Biochemist: The target is a MarR family transcriptional regulator, and the binder is a 77-residue minibinder.

Target sequence: MSIEDAPLELTEQQAEFLLGFYYKTERLVQSSAAIAIVTAIARETVLGGACRISHKEFGRRTGACRRSIDTAIKTAKRAGLIDRIGTTDGGVAIYRACLDSERAAHGLA

Starting binder sequence: SELMEILQARFEENRQTAAIHKKLIQAVQRKLKAIEGDGSKAAYRRMLERLLRLLQSYHAHFMRMVAKYAQQIKEAQ

Co-folded model of the target and the binder:
Amino acid sequence: MSIEDAPLELTEQQAEFLLGFYYKTERLVQSSAAIAIVTAIARETVLGGACRISHKEFGRRTGACRRSIDTAIKTAKRAGLIDRIGTTDGGVAIYRACLDSERAAHGLA
Amino acid sequence: SELMEILQARFEENRQTAAIHKKLIQAVQRKLKAIEGDGSKAAYRRMLERLLRLLQSYHAHFMRMVAKYAQQIKEAQ
Repeated sequence: MSIEDAPLELTEQQAEFLLGFYYKTERLVQSSAAIAIVTAIARETVLGGACRISHKEFGRRTGACRRSIDTAIKTAKRAGLIDRIGTTDGGVAIYRACLDSERAAHGLA
Repeated sequence: SELMEILQARFEENRQTAAIHKKLIQAVQRKLKAIEGDGSKAAYRRMLERLLRLLQSYHAHFMRMVAKYAQQIKEAQ
């Protein structure tokens, strides 16, 4: 296993979800920081049902400033790409990546 | 150390982001192969080719970040 590649195993269904999510997301966010944040939310959603990474922890992991993190999340929420579905006991927002149920209209499966 | 923990967290996050992009590149390449030679799909092919270039560009960026943090971890040890 290369140190440059994470050992990431995805089912075909998980890969198609992420591709559809990325196709829609990349048109709305165009910085590498924003892409990293929304990709992480989608990753956590497909692997564990939801994303419980705090904004502070996003900053620690990505090096992005809190304003950039807030902006990326607000943009994704406004576009309907993520939903806030709860809050942890420690006050961290819980997000889930969502696909438009009409994904098939774009030809991506 | 606190610095080492931060560097390792950044390395791993960039590594996971790069891995996602690699899987998406592979998925797009499979779709392009599946429509190879089908002239009725020309607009869809152009969309996939544009998406592939974008994914490859971001994958390269995140792989550069992985290499950067890997080097910083070695230097901090």

Where does the binder sit?

Structural biologist: Its two helices lie against a mostly helical site. The target offers nonpolar surface around L18, L19, Y22, Y23 and I35, positive charges at R43 and R61, and an N-terminal loop that includes I3 and L8. All the structures and binding effects discussed here are computed predictions, not measurements.

Biochemist: Binder R15, in helix 1, rests against target I3, D5 and A6 and hydrogen-bonds to the D5 backbone. Is binding lost with R15Q?

Structural biologist: No, it's predicted to be preserved. Glutamine keeps only the contact with target A6, which suggests that arginine's wider reach along the loop adds little. The starting design remains our reference, the best so far.

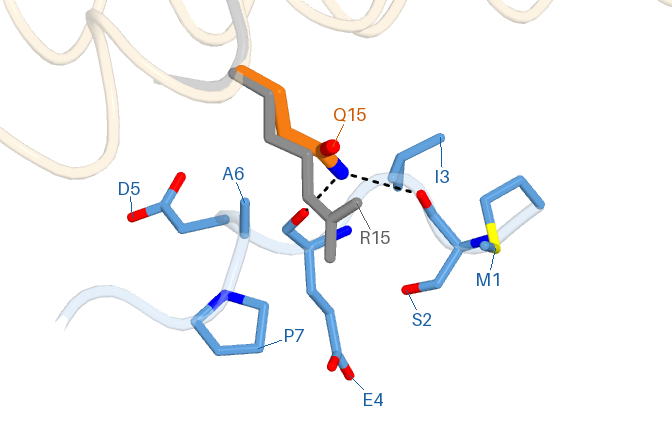
R15Q beside target I3, D5 and A6, with the old side chain gray, the new one orange and target residues blue. These views use one predicted model apiece and draw its polar contacts as dashes; a bond that most other predictions lack is treated as absent in the text.

Biochemist: In helix 2, binder H61 touches target S32 and hydrogen-bonds to it. Would you expect H61Y to help the binder engage?

Structural biologist: No, modelled engagement seems unaffected. Tyrosine makes the same contacts with target S32, so one polar ring apparently stands in for another. The edit isn't kept.

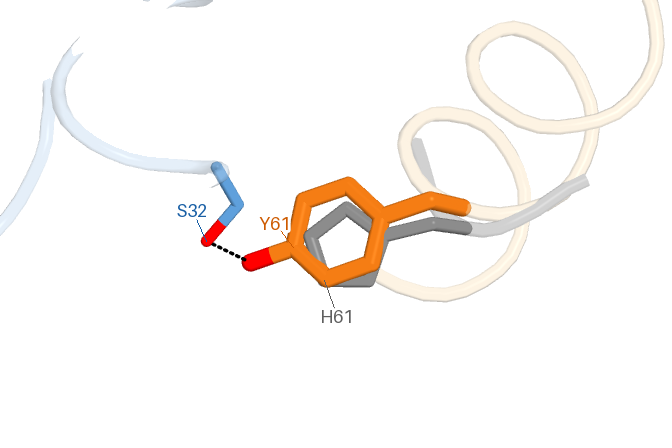
H61Y next to target S32.

Biochemist: Binder L51, also in helix 2, lies against target Y22. What happens to binding with L51I?

Structural biologist: Predicted binding stays put. Isoleucine meets target Y23 instead, probably an even trade between neighboring aromatic rings. The reference is unchanged.

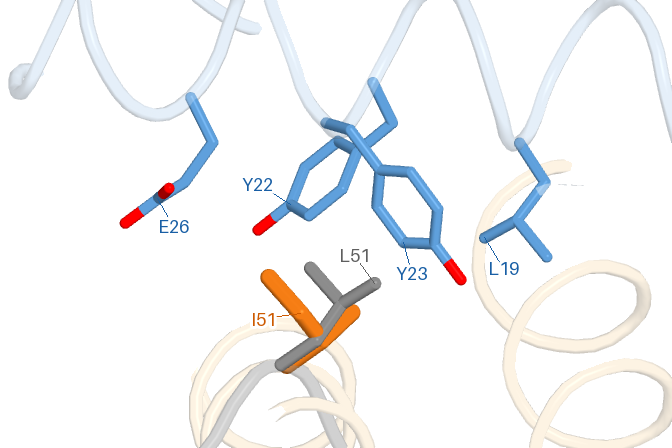
L51I with target L19, Y22, Y23 and E26.

Biochemist: Binder Q16 hydrogen-bonds to target R43, and binder L55 touches target Y22. Would Q16E with L55V compromise the hold?

Structural biologist: Unlikely; the predicted hold stays the same. Glutamate finds no steady partner despite the nearby arginine, and valine only grazes target L19. Packing gained elsewhere, including binder L51 against target L19, may compensate. Neither edit is kept.

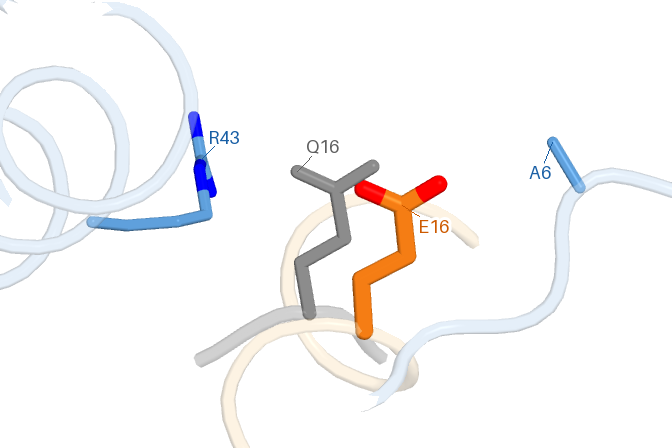
Q16E near target A6 and R43.

Biochemist: Binder R10, in helix 1, hydrogen-bonds to the backbone of target R60 and leans on target R61. Is the R10Y mutant an improvement or a regression?

Structural biologist: A predicted regression, so the reference stands. Tyrosine lies along target R60 through G63 but gives up the backbone hydrogen bond. The broader packing apparently can't replace that polar anchor.

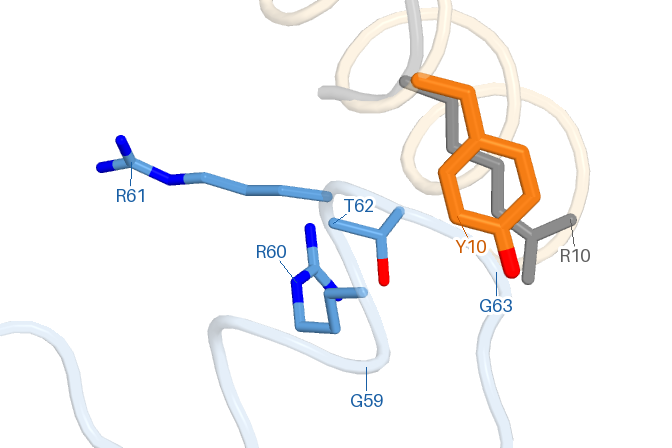
R10Y alongside target G59 through G63.

Biochemist: Binder I6 just brushes target R60, while binder Y44 hydrogen-bonds to the backbone of target G107. Is binding lost with I6E plus Y44P?

Structural biologist: Yes, computed binding declines, and both are dropped. Glutamate still only brushes target R60, and proline has no steady contact. Proline lacks a backbone NH and may also disturb helix 2, though this pair doesn't isolate its effect.

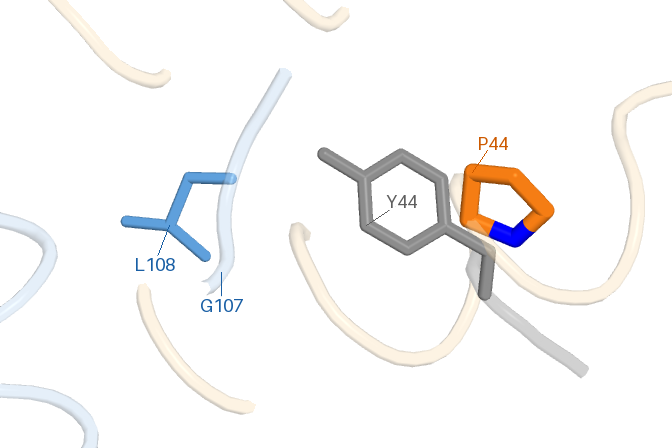
Y44P near target G107 and L108.

Biochemist: Binder I20 sits among target L8, T39 and R43, and binder L54 meets target E26. Should I20L with L54I help engagement?

Structural biologist: No, it looks unaffected in the prediction. The new leucine reaches target L10, L18 and R43, and the new isoleucine touches target Y23 and E26. Both retain their size and nonpolar character, which may explain the tolerance. Neither carries forward.

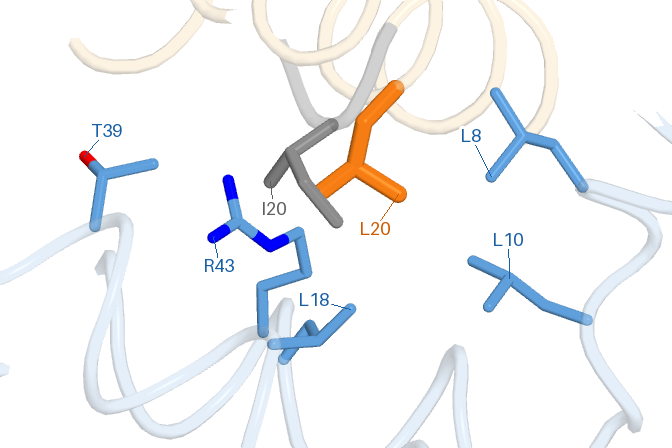
I20L among target L8, L10, L18, T39 and R43.

Biochemist: Binder H21, in helix 1, rests on target Y22, and binder H61 has its hydrogen bond to target S32. What happens with H21L and H61F together?

Structural biologist: Predicted binding increases, and this mutant becomes the reference. Leucine still meets target Y22, and phenylalanine touches target S32 without the hydrogen bond. Binder L24, L51 and Y58 gain contacts with target A15, L19 and Y22, respectively. Replacing polar histidines plausibly lets both helices settle onto the nonpolar surface, but neither edit can take the credit alone.

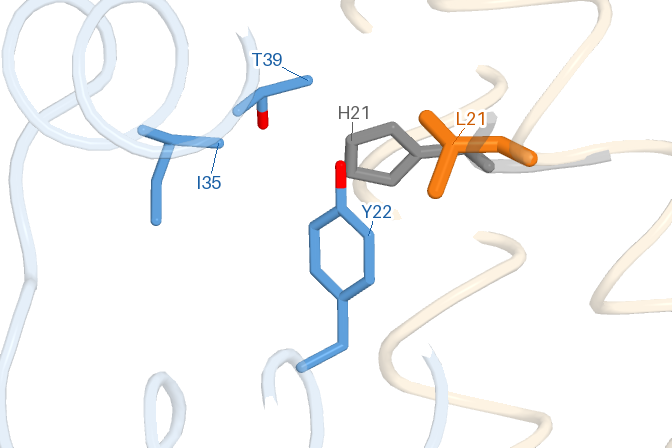
H21L with target Y22, I35 and T39.

Biochemist: Binder L24, in helix 1, now nestles among target A15, L18, L19 and Y22. Would L24I compromise the hold?

Structural biologist: Yes, the modelled hold weakens, so leucine stays. Isoleucine keeps the other contacts but loses target Y22, and binder Y58 loses its contacts with target Y22 and T25. Branching closer to the backbone probably fits this hollow less well.

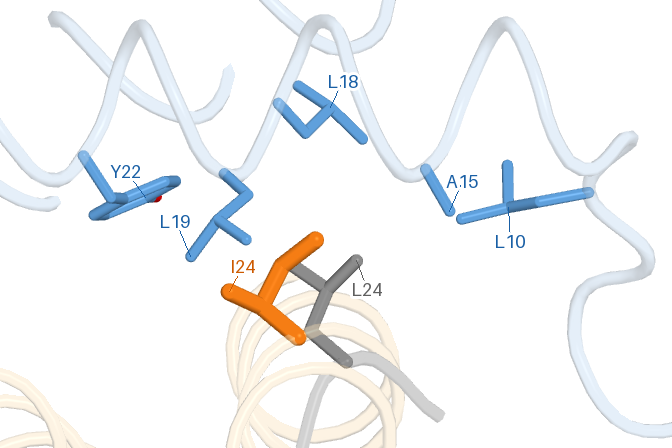
L24I among target A15, L18, L19 and Y22.

Biochemist: In this reference, binder I20 touches target L8 and R43, and binder L54 touches target E26. Is I20A with L54E an improvement or a regression?

Structural biologist: A large predicted regression, and neither is kept. Alanine scarcely reaches target T39, while glutamate hydrogen-bonds to target Y22. The salt bridge from binder R50 to target E26 also disappears. Lost nonpolar bulk, a new negative charge near target E26, or both could be responsible.

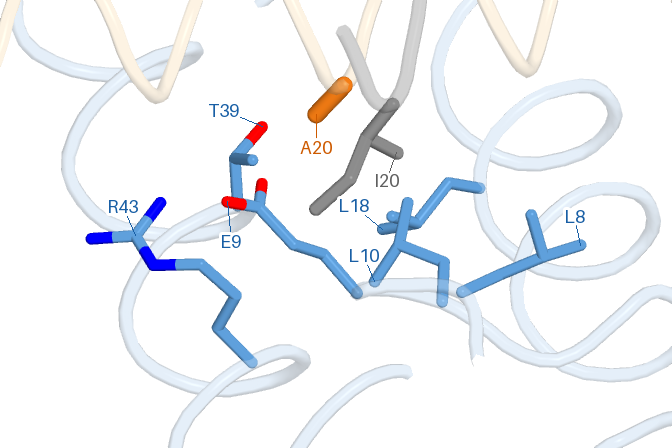
I20A with target L8, L18, T39 and R43.

Biochemist: Binder F62, in helix 2, covers target I35 and A36. Is binding lost with F62L?

Structural biologist: Yes, binding is expected to decline. Leucine makes no steady target contact, so being nonpolar seems insufficient without the ring's reach. Phenylalanine stays.

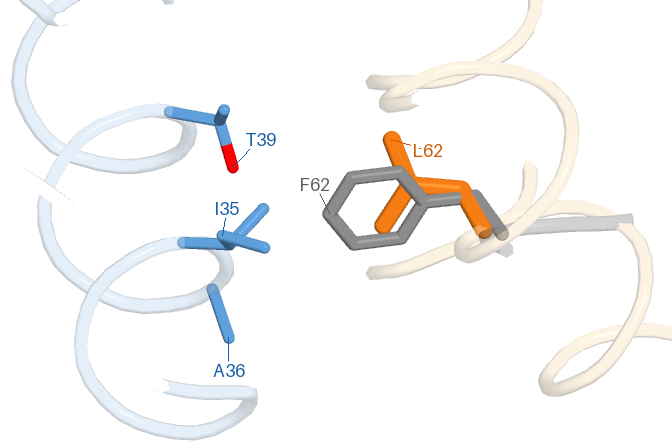
F62L opposite target I35, A36 and T39.

Biochemist: Binder E13, in helix 1, forms salt bridges with target R43 and R61. Would you expect E13R to help engagement?

Structural biologist: No, it's predicted to hinder it. Arginine still touches target R61, but the salt bridges give way to neighboring positive charges, which presumably repel. The edit is dropped.

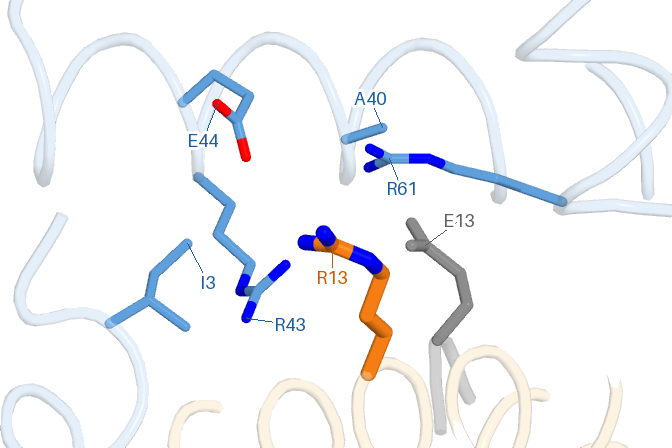
E13R near target R43, E44 and R61.

Biochemist: What happens when E13M replaces that same bridging glutamate with a neutral side chain?

Structural biologist: Computed binding decreases, and the reference stands. Methionine fits against target A36, R61 and T62 but forms no salt bridge. That suggests the negative charge itself matters, beyond simply avoiding repulsion.

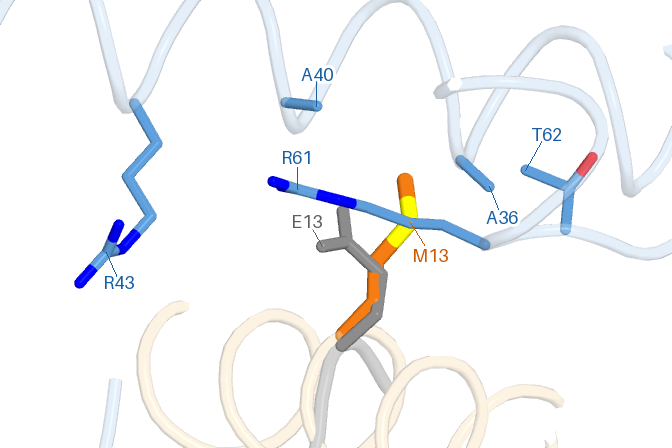
E13M with target A36, R43, R61 and T62.

Biochemist: Would E13K, putting lysine where the glutamate pairs with those target arginines, compromise the hold?

Structural biologist: Yes, the predicted hold is far weaker. Lysine sits near the like charge of target R61, without the packing that arginine or methionine retains, which may explain the larger loss. Glutamate stays.

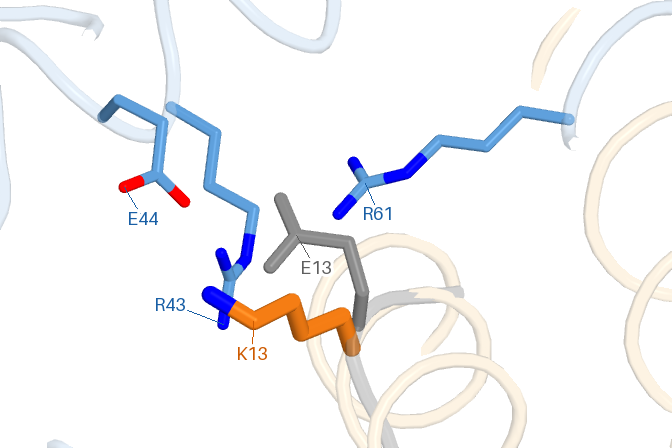
E13K near target R43, E44 and R61, with the old binder laid onto the new pose.

Biochemist: One helical turn along, binder T17 rests on target T39. Is the T17N mutant an improvement or a regression?

Structural biologist: A predicted improvement, and it becomes the reference. Asparagine keeps the contact with target T39 and adds a hydrogen bond to target R43, probably because its amide reaches farther than threonine's hydroxyl. New contacts from binder F11 and R15 to target I3, and from binder A19 to target E4, may contribute.

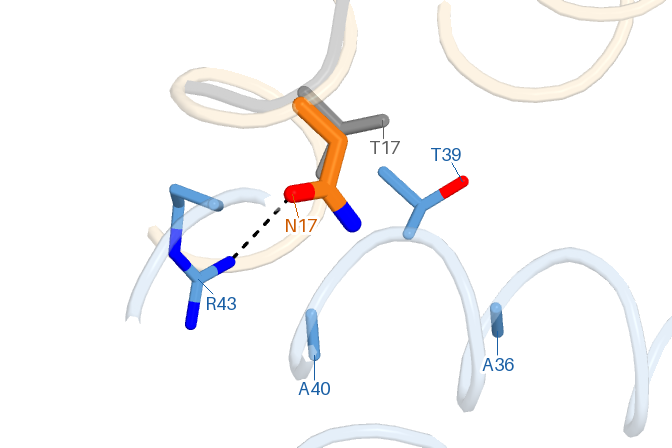
T17N beside target A36, T39, A40 and R43.

Biochemist: In helix 2, binder L55 meets target Y22, and binder F61 lies over target S32 and I35. Is binding lost with L55Q plus F61M?

Structural biologist: Yes, modelled binding declines, so both are dropped. Methionine keeps the ring's partners, while glutamine only skims target L19 and Y22. Binder Y58 also loses its hydrogen bond to target T25. Since the earlier mutant containing L55V holds level, glutamine's polarity may matter more than the lost contact, but removing the phenylalanine ring could also cost something.

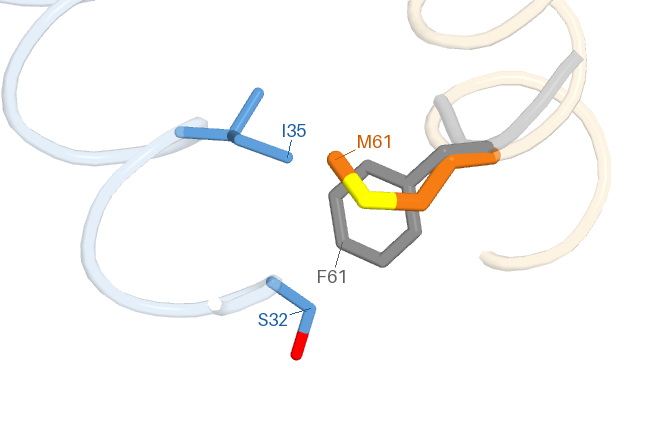
F61M against target S32 and I35.

Biochemist: Binder A19 and K23, in helix 1, touch the target loop at E4 and L8, respectively. Should A19G with K23E help engagement?

Structural biologist: No, predicted engagement is about the same. Glycine has no steady contact, while glutamate meets target E9 and L10 and hydrogen-bonds to the latter's backbone. The effects may cancel, or both may be small. The reference stands.

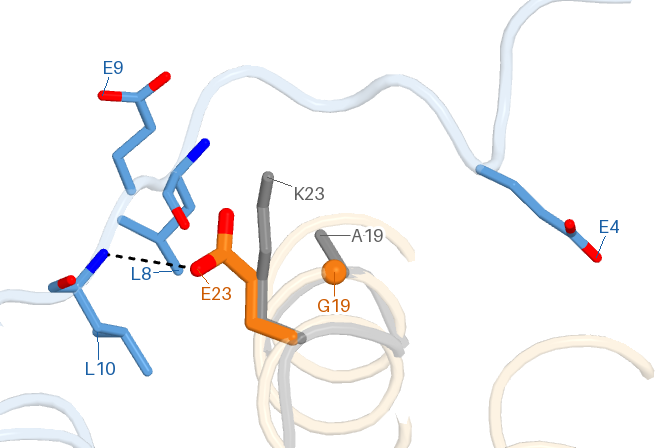
K23E and A19G along target E4, L8, E9 and L10.

Biochemist: Binder E5 hardly reaches target R60, and binder K23 still rests on target L8. What happens with E5Q and K23A?

Structural biologist: Computed binding stays put, and neither is kept. Glutamine remains at the margin, alanine touches target L10, and binder A19 gains a backbone hydrogen bond with target L8 as other loop contacts fade. The loop seems to accept several arrangements.

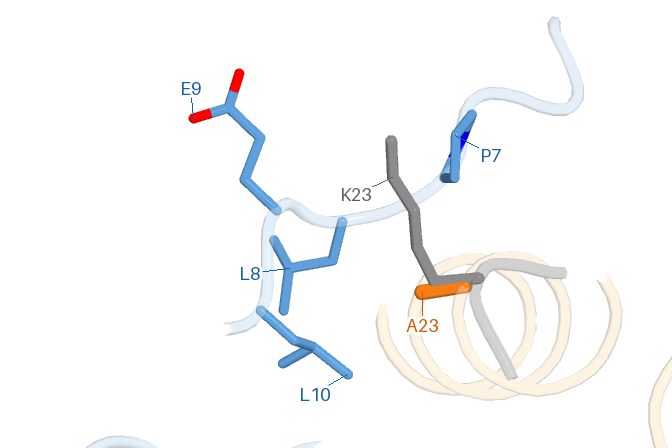
K23A beside target P7 through L10.

Biochemist: Binder I20 still lies against target L8 and R43. Would I20L on its own compromise the hold?

Structural biologist: Unlikely; the hold is predicted to stay the same. Leucine keeps both partners and adds target L10 and L18, while some contacts with target I3 and E4 are lost elsewhere. Either bulky aliphatic residue seems to serve, and the reference is unchanged.

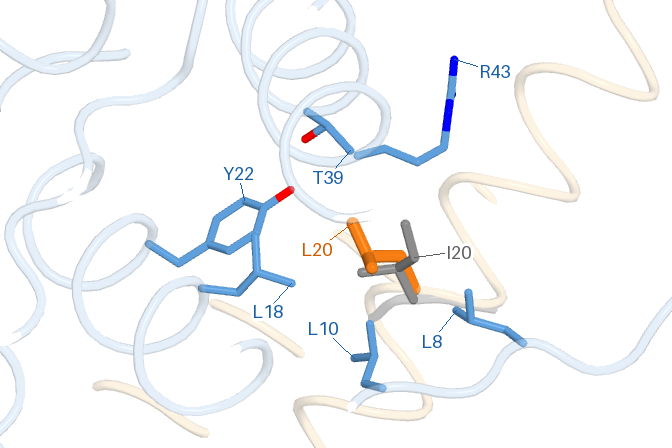
I20L surrounded by target L8, L10, L18 and R43.

Biochemist: Which design is best overall?

Structural biologist: The one carrying T17N, H21L and H61F. It is predicted to bind far better than the start, and its interface is modelled with confidence.

Final binder sequence: SELMEILQARFEENRQNAAILKKLIQAVQRKLKAIEGDGSKAAYRRMLERLLRLLQSYHAFFMRMVAKYAQQIKEAQ

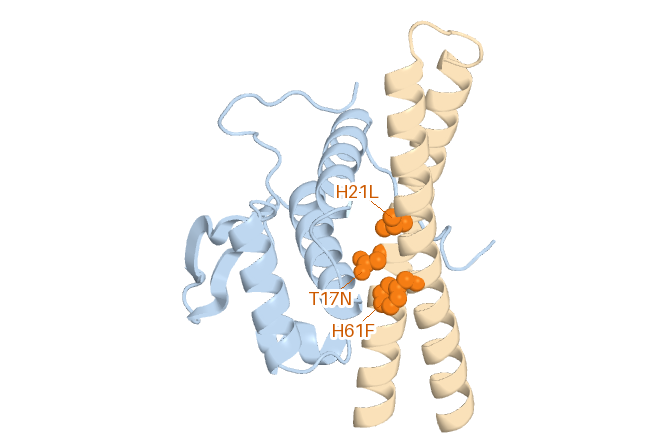
The whole final complex, with the target pale blue, the binder pale orange and the side chains changed by T17N, H21L and H61F as orange spheres.

Biochemist: So what does this target want from a binder?

Structural biologist: The predictions favor a polar anchor beside a well-fitted nonpolar face. On helix 1, that means a negative charge at binder position 13 for target R43 and R61, asparagine at 17 to hydrogen-bond with target R43, and arginine at 10 to reach the backbone of target R60.

For the nonpolar face, they favor leucine at binder position 24 against target L18, L19 and Y22, and phenylalanine at 62 over target I35 and A36. Binder position 20 accepts isoleucine or leucine, while binder L21 and F61 are supported as a pair. Binder positions 15, 19 and 23, facing the target's loop, look more forgiving.

On the binder, the predictions argue against neutralizing or reversing the charge of E13, swapping R10 for tyrosine, moving the branch of L24, or shrinking F62. With less certainty, because each comes with a second edit, they also discourage alanine at 20, proline at 44, glutamate at 54 and glutamine at 55.